# Shaping a nanobody against a helix-turn-helix protein

The starting design is a 121-residue nanobody, modelled against a largely helical surface of its target, a helix-turn-helix protein from Actinomycetes. Every structure and binding outcome described here is computed rather than measured.

Target sequence: MSQRPSPRGGTEAHPRDRPEYLVTEELAARFRTADSTIRYWRMIGYGPRGVKVGRRVLYSLAEVEKFEAELAASSETA

Starting design: QVQLVESGGGSVQAGGSLRLSCAASGVTSNIVAMGWFRQAPGKQREFVAAITIKKGSTYYADSVKGRFTITRDNAKNTMYLQMDSLKPEDTAVYYCNAFTRNAGGIWHQYWGQGTQVTVSS

Computed backbone of the complex, before any changes:
């Protein structure tokens, strides 16, 4: 998959191209699961690597996508 | 290779109790945690409870805290879920789950076949 569509307007209408962070509930929504599943993963060290910011854990989109790629590479077991 | 076999499911009236068991066999030395998930018809599978093998730390979904208790026996290859004060919304197929991590740091998940729990009002 090598083709990438050109931006439509050329005006760079995407001011949010910087990496985003997800909190636990957003990560759960992305994987269509509950917050408790994400907290369980964190407890055992499984899942995307989070970054502690104060008392919260934030997941960069890059780490989430890395984990998703790892799942795709190993997911052929039923 | 890990095999998980659930038992203990069945039908019970609301307010009743059931005890589920999950026996792990095969190459079990790499198991990091065991747990229970459940899936009701037309719904996504959801986490219920888990226990870590080394420290025995437990974690519960909010919907079951105070009603369900997860334990393991001395062999560390069998775990139990005591389910008290059952509600109709607990009706689901309950799946045993195990996470393993090998010496290379690679994770695998294993699932049992599931056992039906039906709670009638």
């Amino acid at each position: 998959m090598s083709q990438r569509p050109s931006p439509r307007g050329g005006t760079e209408a995407h001011p949010r191209d910087r990496p985003e962070y997800l909190v636990t509930e957003e990560l759960a929504a992305r994987f269509r699961t509950a917050d408790s599943t994400i907290r369980y993963w964190r407890m055992i060290g499984y899942g995307p690597r989070g970054v502690k910011v104060g008392r919260r854990v934030l997941y960069s989109l890059a780490e989430v996508e890395k984990f998703e790629a790892e799942l795709a590479a190993s997911s052929e077991t039923a | 290779q890990v095999q998980l076999v659930e038992s203990g499911g069945g039908s019970v009236q609301a307010g009743g109790s059931l005890r589920l068991s999950c026996a792990a066999s095969g190459v079990t030395s790499n198991i990091v945690a065991m747990g229970w998930f459940r899936q009701a018809p037309g719904k996504q599978r959801e986490f219920v409870a888990a226990i870590t093998i080394k420290k025995g730390s437990t974690y519960y979904a909010d919907s079951v805290k105070g009603r369900f208790t997860i334990t393991r026996d001395n062999a560390k290859n069998t775990m139990y879920l005591q389910m008290d004060s059952l509600k109709p919304e607990d009706t689901a197929v309950y799946y045993c789950n195990a996470f393993t991590r090998n010496a290379g740091g690679i994770w695998h998940q294993y699932w049992g076949q599931g056992t039906q729990v039906t709670v009638s009002s």

Residues are numbered sequentially along each chain, without an antibody numbering scheme. The binder's Ala33, Phe37, Phe47, Ala50, Tyr59 and Phe99 gather around target Tyr40. Binder Tyr59 also lies against target Arg39 and Met43, while Phe99 and Trp107, in the CDR3 loop, cover target Ile44 and Tyr46.

Each step makes mutations in the baseline, meaning the best design so far.

## Around target Tyr40

What are A50P, T52L and W107Y predicted to do to binding? Binder Ala50 rests on target Tyr40, Thr52 grazes target Met43 and Ile44, and Trp107 covers target Ile44, Gly45 and Tyr46.

They weaken predicted binding greatly, and the variant has no reliable placement on the target. Proline may distort the CDR2 backbone, but its effect cannot be separated from those of the other mutations.

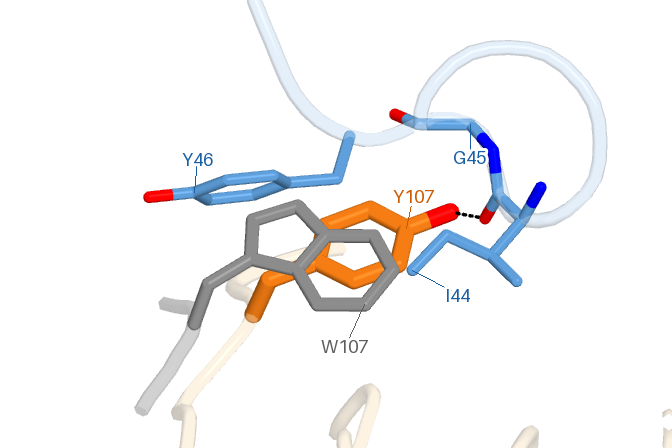
W107Y is shown beside target Ile44, Gly45 and Tyr46, with the old side chain gray, the new one orange and target residues blue. Each close-up shows one of several predicted models, with close polar atoms joined by dashes; a bond that most other predictions lack is treated as absent in the text.

Is a variant with M34W and A50Y expected to keep, gain or lose binding? Binder Met34 only brushes target Tyr40, whereas Ala50 sits against it.

It is likely to lose a great deal, and no dependable complex emerges. Both new side chains are large aromatics, so crowding near target Tyr40 or within the nanobody is a plausible cause.

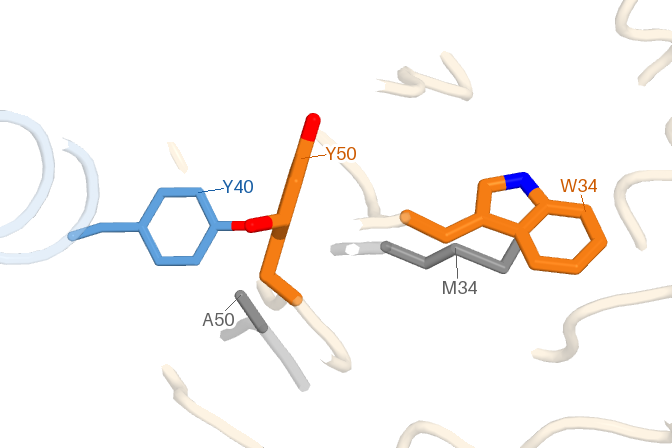
A50Y and M34W are shown with target Tyr40.

How do A33I and A50I affect recognition of the target? Both binder alanines touch target Tyr40, and Ala33 also meets target Ile44.

Predicted recognition suffers badly. The binder adopts a different pose, with Ile33 against target Trp41, Tyr46 and Leu71, and Ile50 against target Tyr46. The shift suggests that the original arrangement lacks room for this pair of branched side chains.

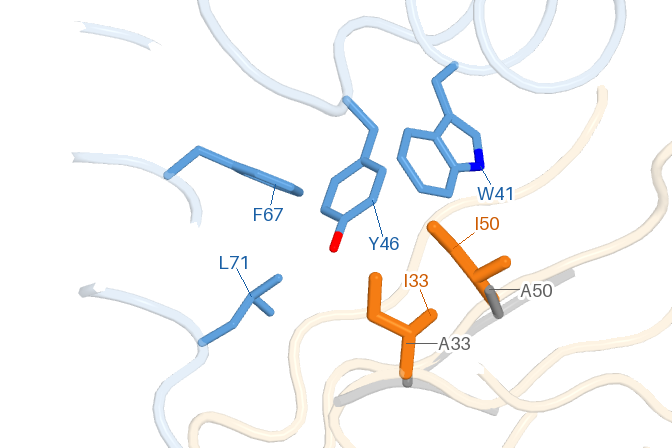
A33I and A50I appear with target Trp41, Tyr46, Phe67 and Leu71, the old binder laid onto the new pose.

Do G35F, A50F and F99L give better affinity than the baseline has? Binder Gly35 skims target Tyr40, Ala50 rests on it, and Phe99 spans target Tyr40, Ile44 and Tyr46.

No, predicted affinity is far poorer, and the binder's position becomes uncertain. The new phenyl rings may fill space that the target's tyrosine needs.

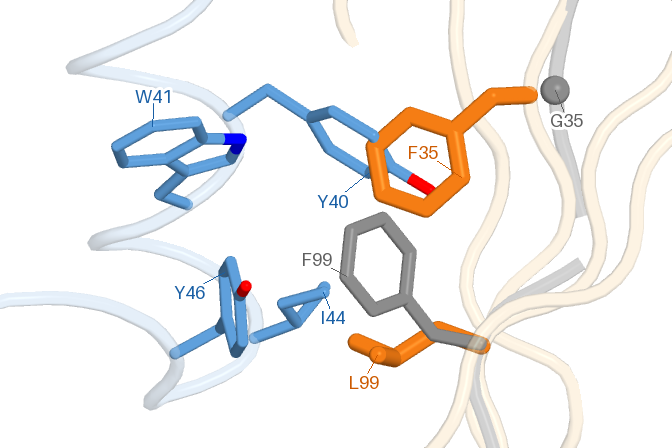
F99L and G35F appear with target Tyr40, Trp41, Ile44 and Tyr46, the variant laid onto the earlier pose.

## The binder's aromatic contacts

Suppose Y59N, F99Y and W107Y are introduced: what happens to binding? Binder Tyr59 contacts target Arg39, Tyr40 and Met43. Phe99 and Trp107 share target Ile44 and Tyr46, and reach target Tyr40 and Gly45 respectively.

Binding is predicted to weaken sharply. Binder Tyr99 keeps its predecessor's partners, and Tyr107 hydrogen-bonds to the backbone of target Ile44 and Gly45, but Asn59 touches only target Met43. The new bonds apparently cannot make up for the smaller aromatic surface.

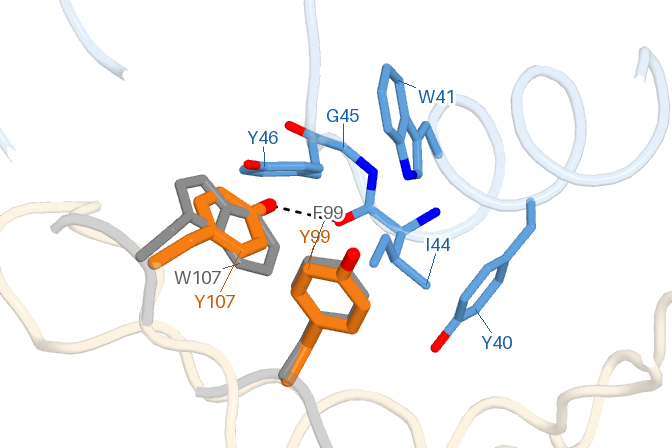
F99Y and W107Y are shown with target Tyr40, Trp41, Ile44, Gly45 and Tyr46.

Are F99L and W107S expected to enhance or reduce affinity? Between them, binder Phe99 and Trp107 cover target Tyr40, Ile44, Gly45 and Tyr46.

They are expected to reduce it severely, and the model finds no convincing pose. Removing both aromatic side chains probably leaves too little nonpolar surface to bury this patch.

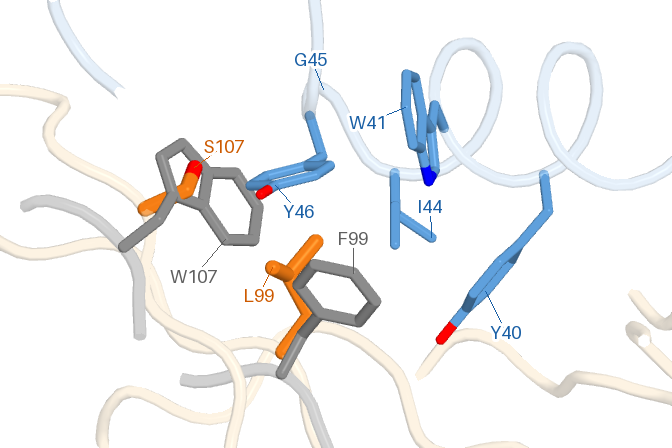
F99L and W107S are shown with target Tyr40, Trp41, Ile44, Gly45 and Tyr46.

What do Y59W and F99Y do to binding? Binder Tyr59 lies along target Arg39, Tyr40 and Met43, and Phe99 along target Tyr40, Ile44 and Tyr46.

They weaken predicted binding. Both new rings keep those partners, while Trp59 adds a hydrogen bond to the backbone of target Ser36 and Tyr99 adds one to target Trp41. These contacts do not explain the loss.

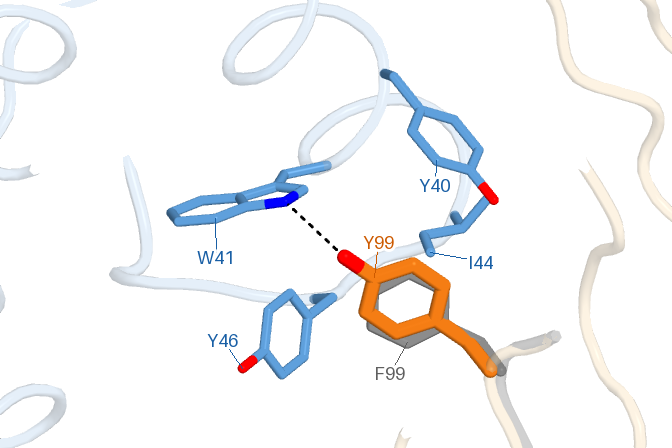
F99Y is shown with target Tyr40, Trp41, Ile44 and Tyr46.

## Along target Met43 and Ile44

Should a variant with V32R, G35R and Y59L keep, gain or lose binding? Binder Val32 lightly touches target Ile44, Gly35 skims target Tyr40, and Tyr59 meets target Arg39, Tyr40 and Met43.

It is predicted to lose heavily, with no trustworthy pose. Long, charged arginines are costly to bury and may suit this mostly nonpolar surface poorly. Losing the ring at binder position 59 could add to the damage.

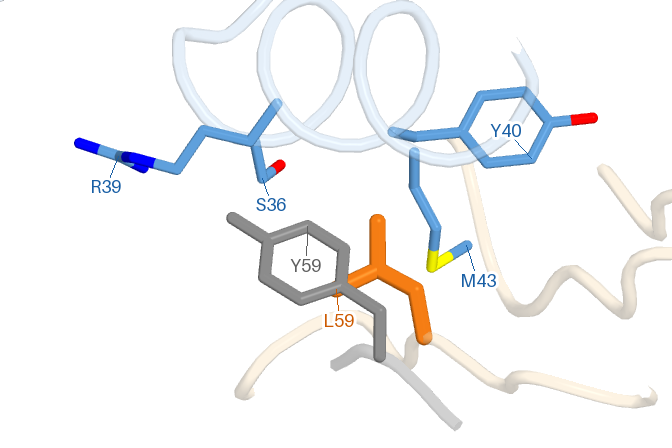
Y59L is shown with target Ser36, Arg39, Tyr40 and Met43.

What effect do T52S and F99P have on recognition? Binder Thr52 makes glancing contact with target Met43 and Ile44, while Phe99 presses against target Tyr40, Ile44 and Tyr46.

Predicted recognition suffers. Binder Ser52 has no lasting contact with the target, and Pro99 reaches only target Ile44. In this setting, the smaller residues seem to give up packing that nothing replaces.

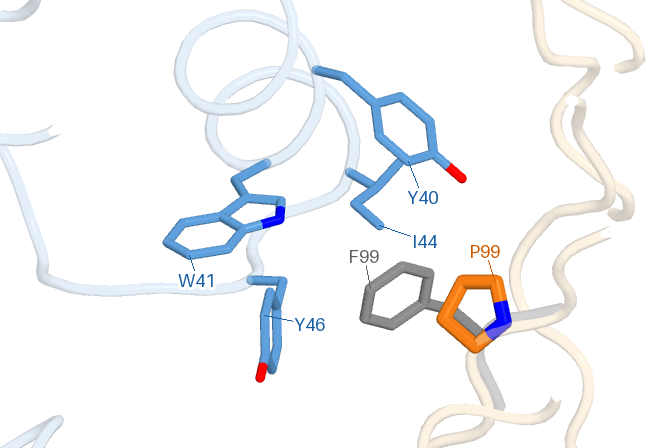
F99P is shown with target Tyr40, Trp41, Ile44 and Tyr46.

Do V32F and A33F improve on the baseline's affinity? Binder Val32 just reaches target Ile44, and Ala33 sits against target Tyr40 and Ile44.

No, computed affinity is much poorer, and the variant cannot be placed with confidence. Adjacent phenyl rings in CDR1 may hold the binder away from the target helix.

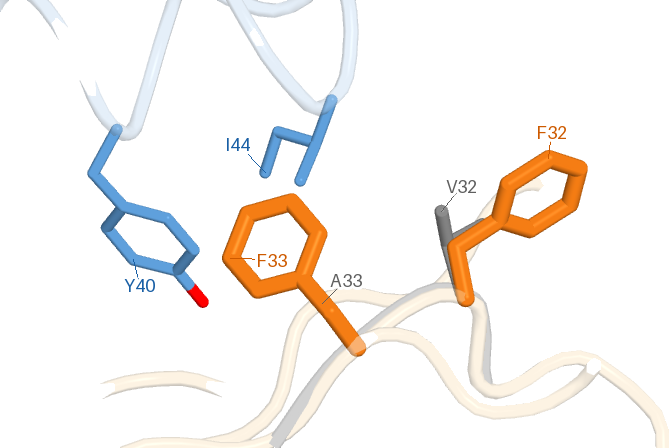
A33F and V32F appear with target Tyr40 and Ile44, the variant laid onto the earlier pose.

If A33Y, G35A and Y59W are introduced, what happens to binding? Binder Ala33 touches target Tyr40 and Ile44, Gly35 brushes target Tyr40, and Tyr59 contacts target Arg39, Tyr40 and Met43.

Modelled binding weakens greatly, so the starting design remains the baseline. Binder Ala35 now meets target Tyr40, but Tyr33 keeps only target Ile44, and Trp59 only target Met43. The framework gains contacts with target Thr33 and Ser36, while binder Trp107 leaves target Ile44 and Gly45. The added bulk may tilt the binder.

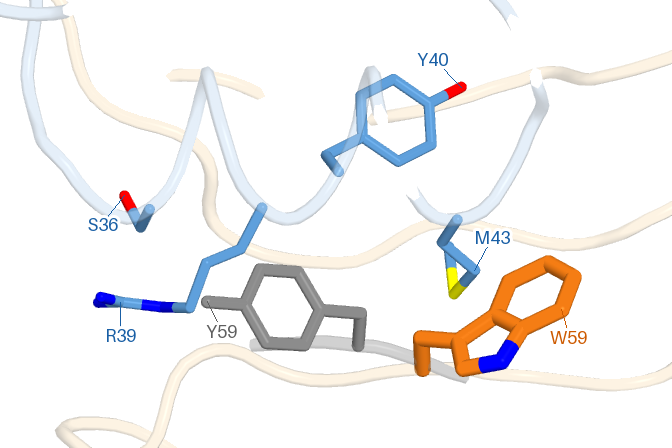
Y59W is shown with target Ser36, Arg39, Tyr40 and Met43.

## Where CDR1 and CDR3 face the target

Are A33G and H108R expected to be affinity-enhancing or affinity-reducing? Binder Ala33 rests on target Tyr40 and Ile44, while His108 has no consistent partner on the target.

They are expected to be enhancing, and both are carried into the new baseline. Binder Gly33 only grazes target Tyr40 and Ile44, and Arg108 makes no stable contact, but binder Asn97 gains a hydrogen bond to target Tyr40. Removing a methyl group may let that tyrosine settle more deeply, although neither mutation is tested alone.

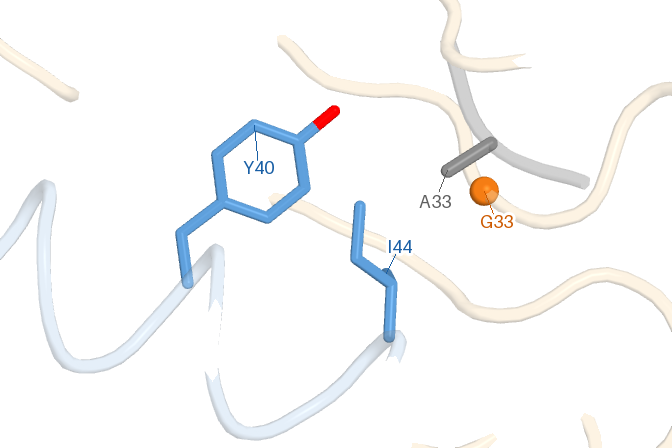
A33G is shown with target Tyr40 and Ile44.

What do N97Y and F99L do to binding? In this baseline, binder Asn97 hydrogen-bonds to target Tyr40, and Phe99 touches target Tyr40, Trp41, Ile44 and Tyr46.

They weaken predicted binding drastically, leaving the pose unresolved. A bulky ring at binder position 97 could both break the hydrogen bond and obstruct the target's tyrosine, and the leucine may contribute too.

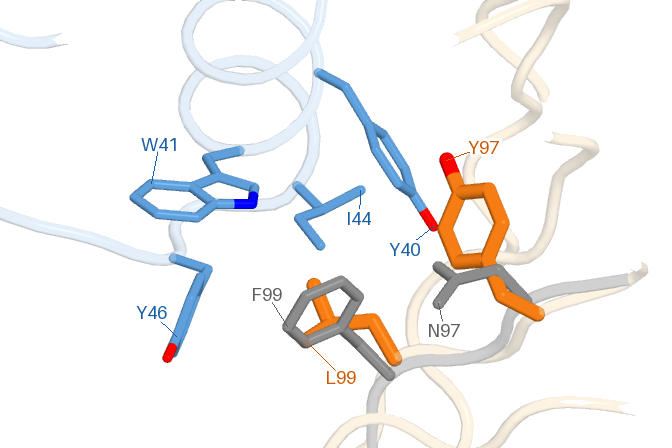
F99L and N97Y appear with target Tyr40, Trp41, Ile44 and Tyr46, the variant laid onto the earlier pose.

## From target Arg39 to Tyr46

Is a variant with Y59R and F99Q likely to keep, gain or lose binding? Binder Tyr59 lies against target Ser36, Arg39, Tyr40 and Met43, and Phe99 against target Tyr40, Trp41, Ile44 and Tyr46.

A large loss is predicted. Binder Arg59 still touches target Arg39 and Met43, but brings like charges together. Binder Gln99 retains only target Tyr40 and Ile44. Repulsion and reduced packing probably both play a part.

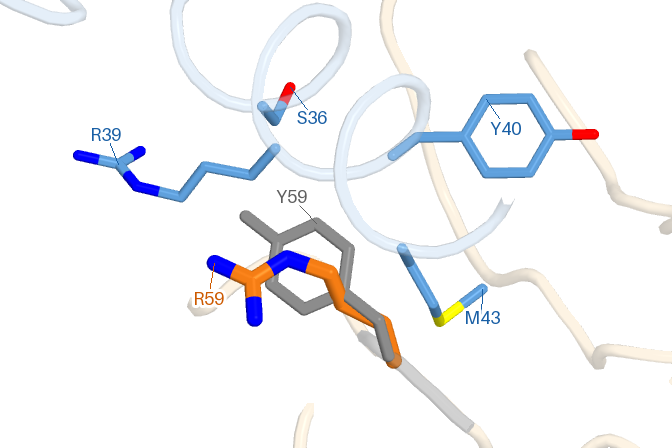
Y59R is shown with target Ser36, Arg39, Tyr40 and Met43.

How does recognition respond to T52R and F99Y? Binder Thr52 now rests on target Met43, while Phe99 contacts target Tyr40, Trp41, Ile44 and Tyr46.

Predicted recognition looks essentially the same, so the baseline is kept. Binder Arg52 hydrogen-bonds to the backbone of target Met43, which binder Ser57 now touches too, and Tyr99 hydrogen-bonds to target Trp41. These bonds may only repay the cost of taking polar groups out of water.

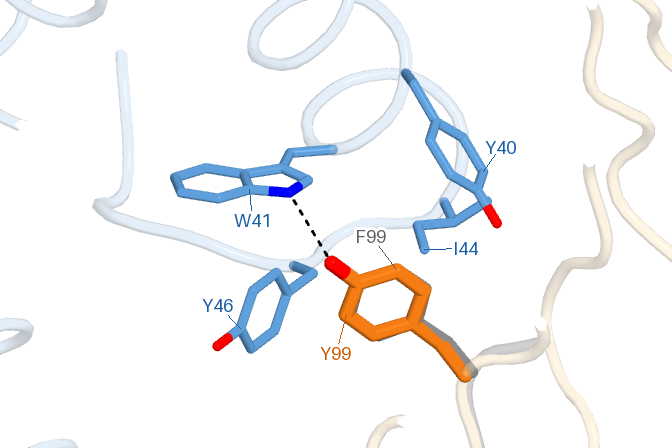
F99Y is shown with target Tyr40, Trp41, Ile44 and Tyr46.

Do V32L, T52S and F99P give better affinity than the baseline has? Binder Val32 skims target Ile44, Thr52 touches target Met43, and Phe99 covers target Tyr40, Trp41, Ile44 and Tyr46.

Yes, predicted affinity is better, and this variant becomes the baseline. Binder Leu32 reaches target Ile44 and Tyr46, Ser52 meets target Met43 and Ile44, and Pro99 fits against target Tyr40, Ile44 and Tyr46. The backbone of binder Gly35 gains a hydrogen bond to target Tyr40, Ser57 touches target Met43, and Arg101 forms a salt bridge with target Glu70. Binder Trp107 leaves target Ile44 and Gly45.

T52S and F99P weaken predicted binding in the starting design, so context matters. With Leu32, Gly33 and Arg108 present, proline may allow CDR3 to rearrange while leucine covers surface that the phenylalanine vacates.

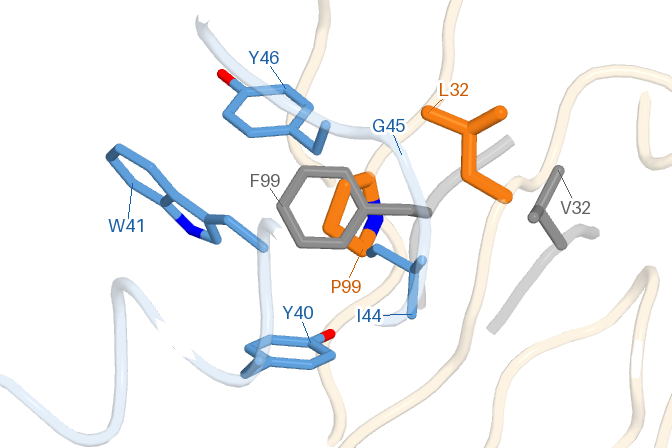
F99P and V32L are shown with target Tyr40, Trp41, Ile44, Gly45 and Tyr46.

## The whole interface

The best design overall carries V32L, A33G, T52S, F99P and H108R. It has a confidently modelled interface and is predicted to bind far better than the starting design.

Final design: QVQLVESGGGSVQAGGSLRLSCAASGVTSNILGMGWFRQAPGKQREFVAAISIKKGSTYYADSVKGRFTITRDNAKNTMYLQMDSLKPEDTAVYYCNAPTRNAGGIWRQYWGQGTQVTVSS

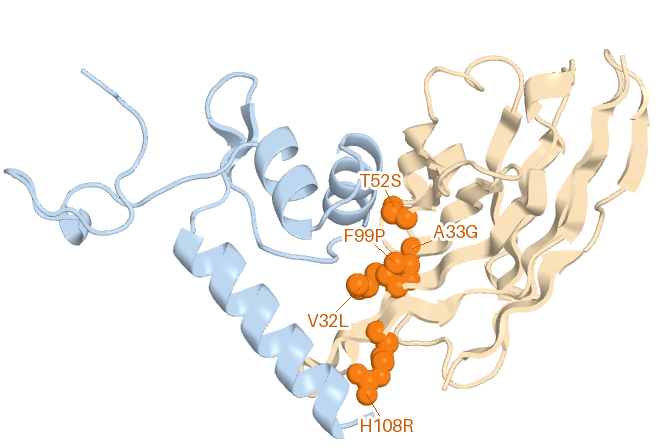
The final complex has the target in pale blue and the binder in pale orange, with side chains that differ from the start as orange spheres.

The predictions favor a binder that leaves room for target Tyr40. Small residues at binder positions 33, 35 and 50 appear to provide that space, Phe37, Phe47 and Tyr59 supply aromatic packing, and Asn97 and the Gly35 backbone offer hydrogen bonds.

They also favor nonpolar cover for target Ile44 and Tyr46, here from binder Leu32 together with Pro99, while Ser52 and Ser57 lie against target Met43. CDR3 extends the interface: Trp107 contacts target Tyr46, Phe67, Glu70 and Leu71, Arg101 pairs with target Glu70, Arg108 hydrogen-bonds to target Ser74 and Thr77, and Gln109 to target Tyr46.

The predictions disfavor bulk at binder positions 33, 35, 50 and 97, positive charge beside target Arg39, and the tested replacements of binder Tyr59 and Trp107. Because every step combines mutations, these preferences are inferences about residues acting together.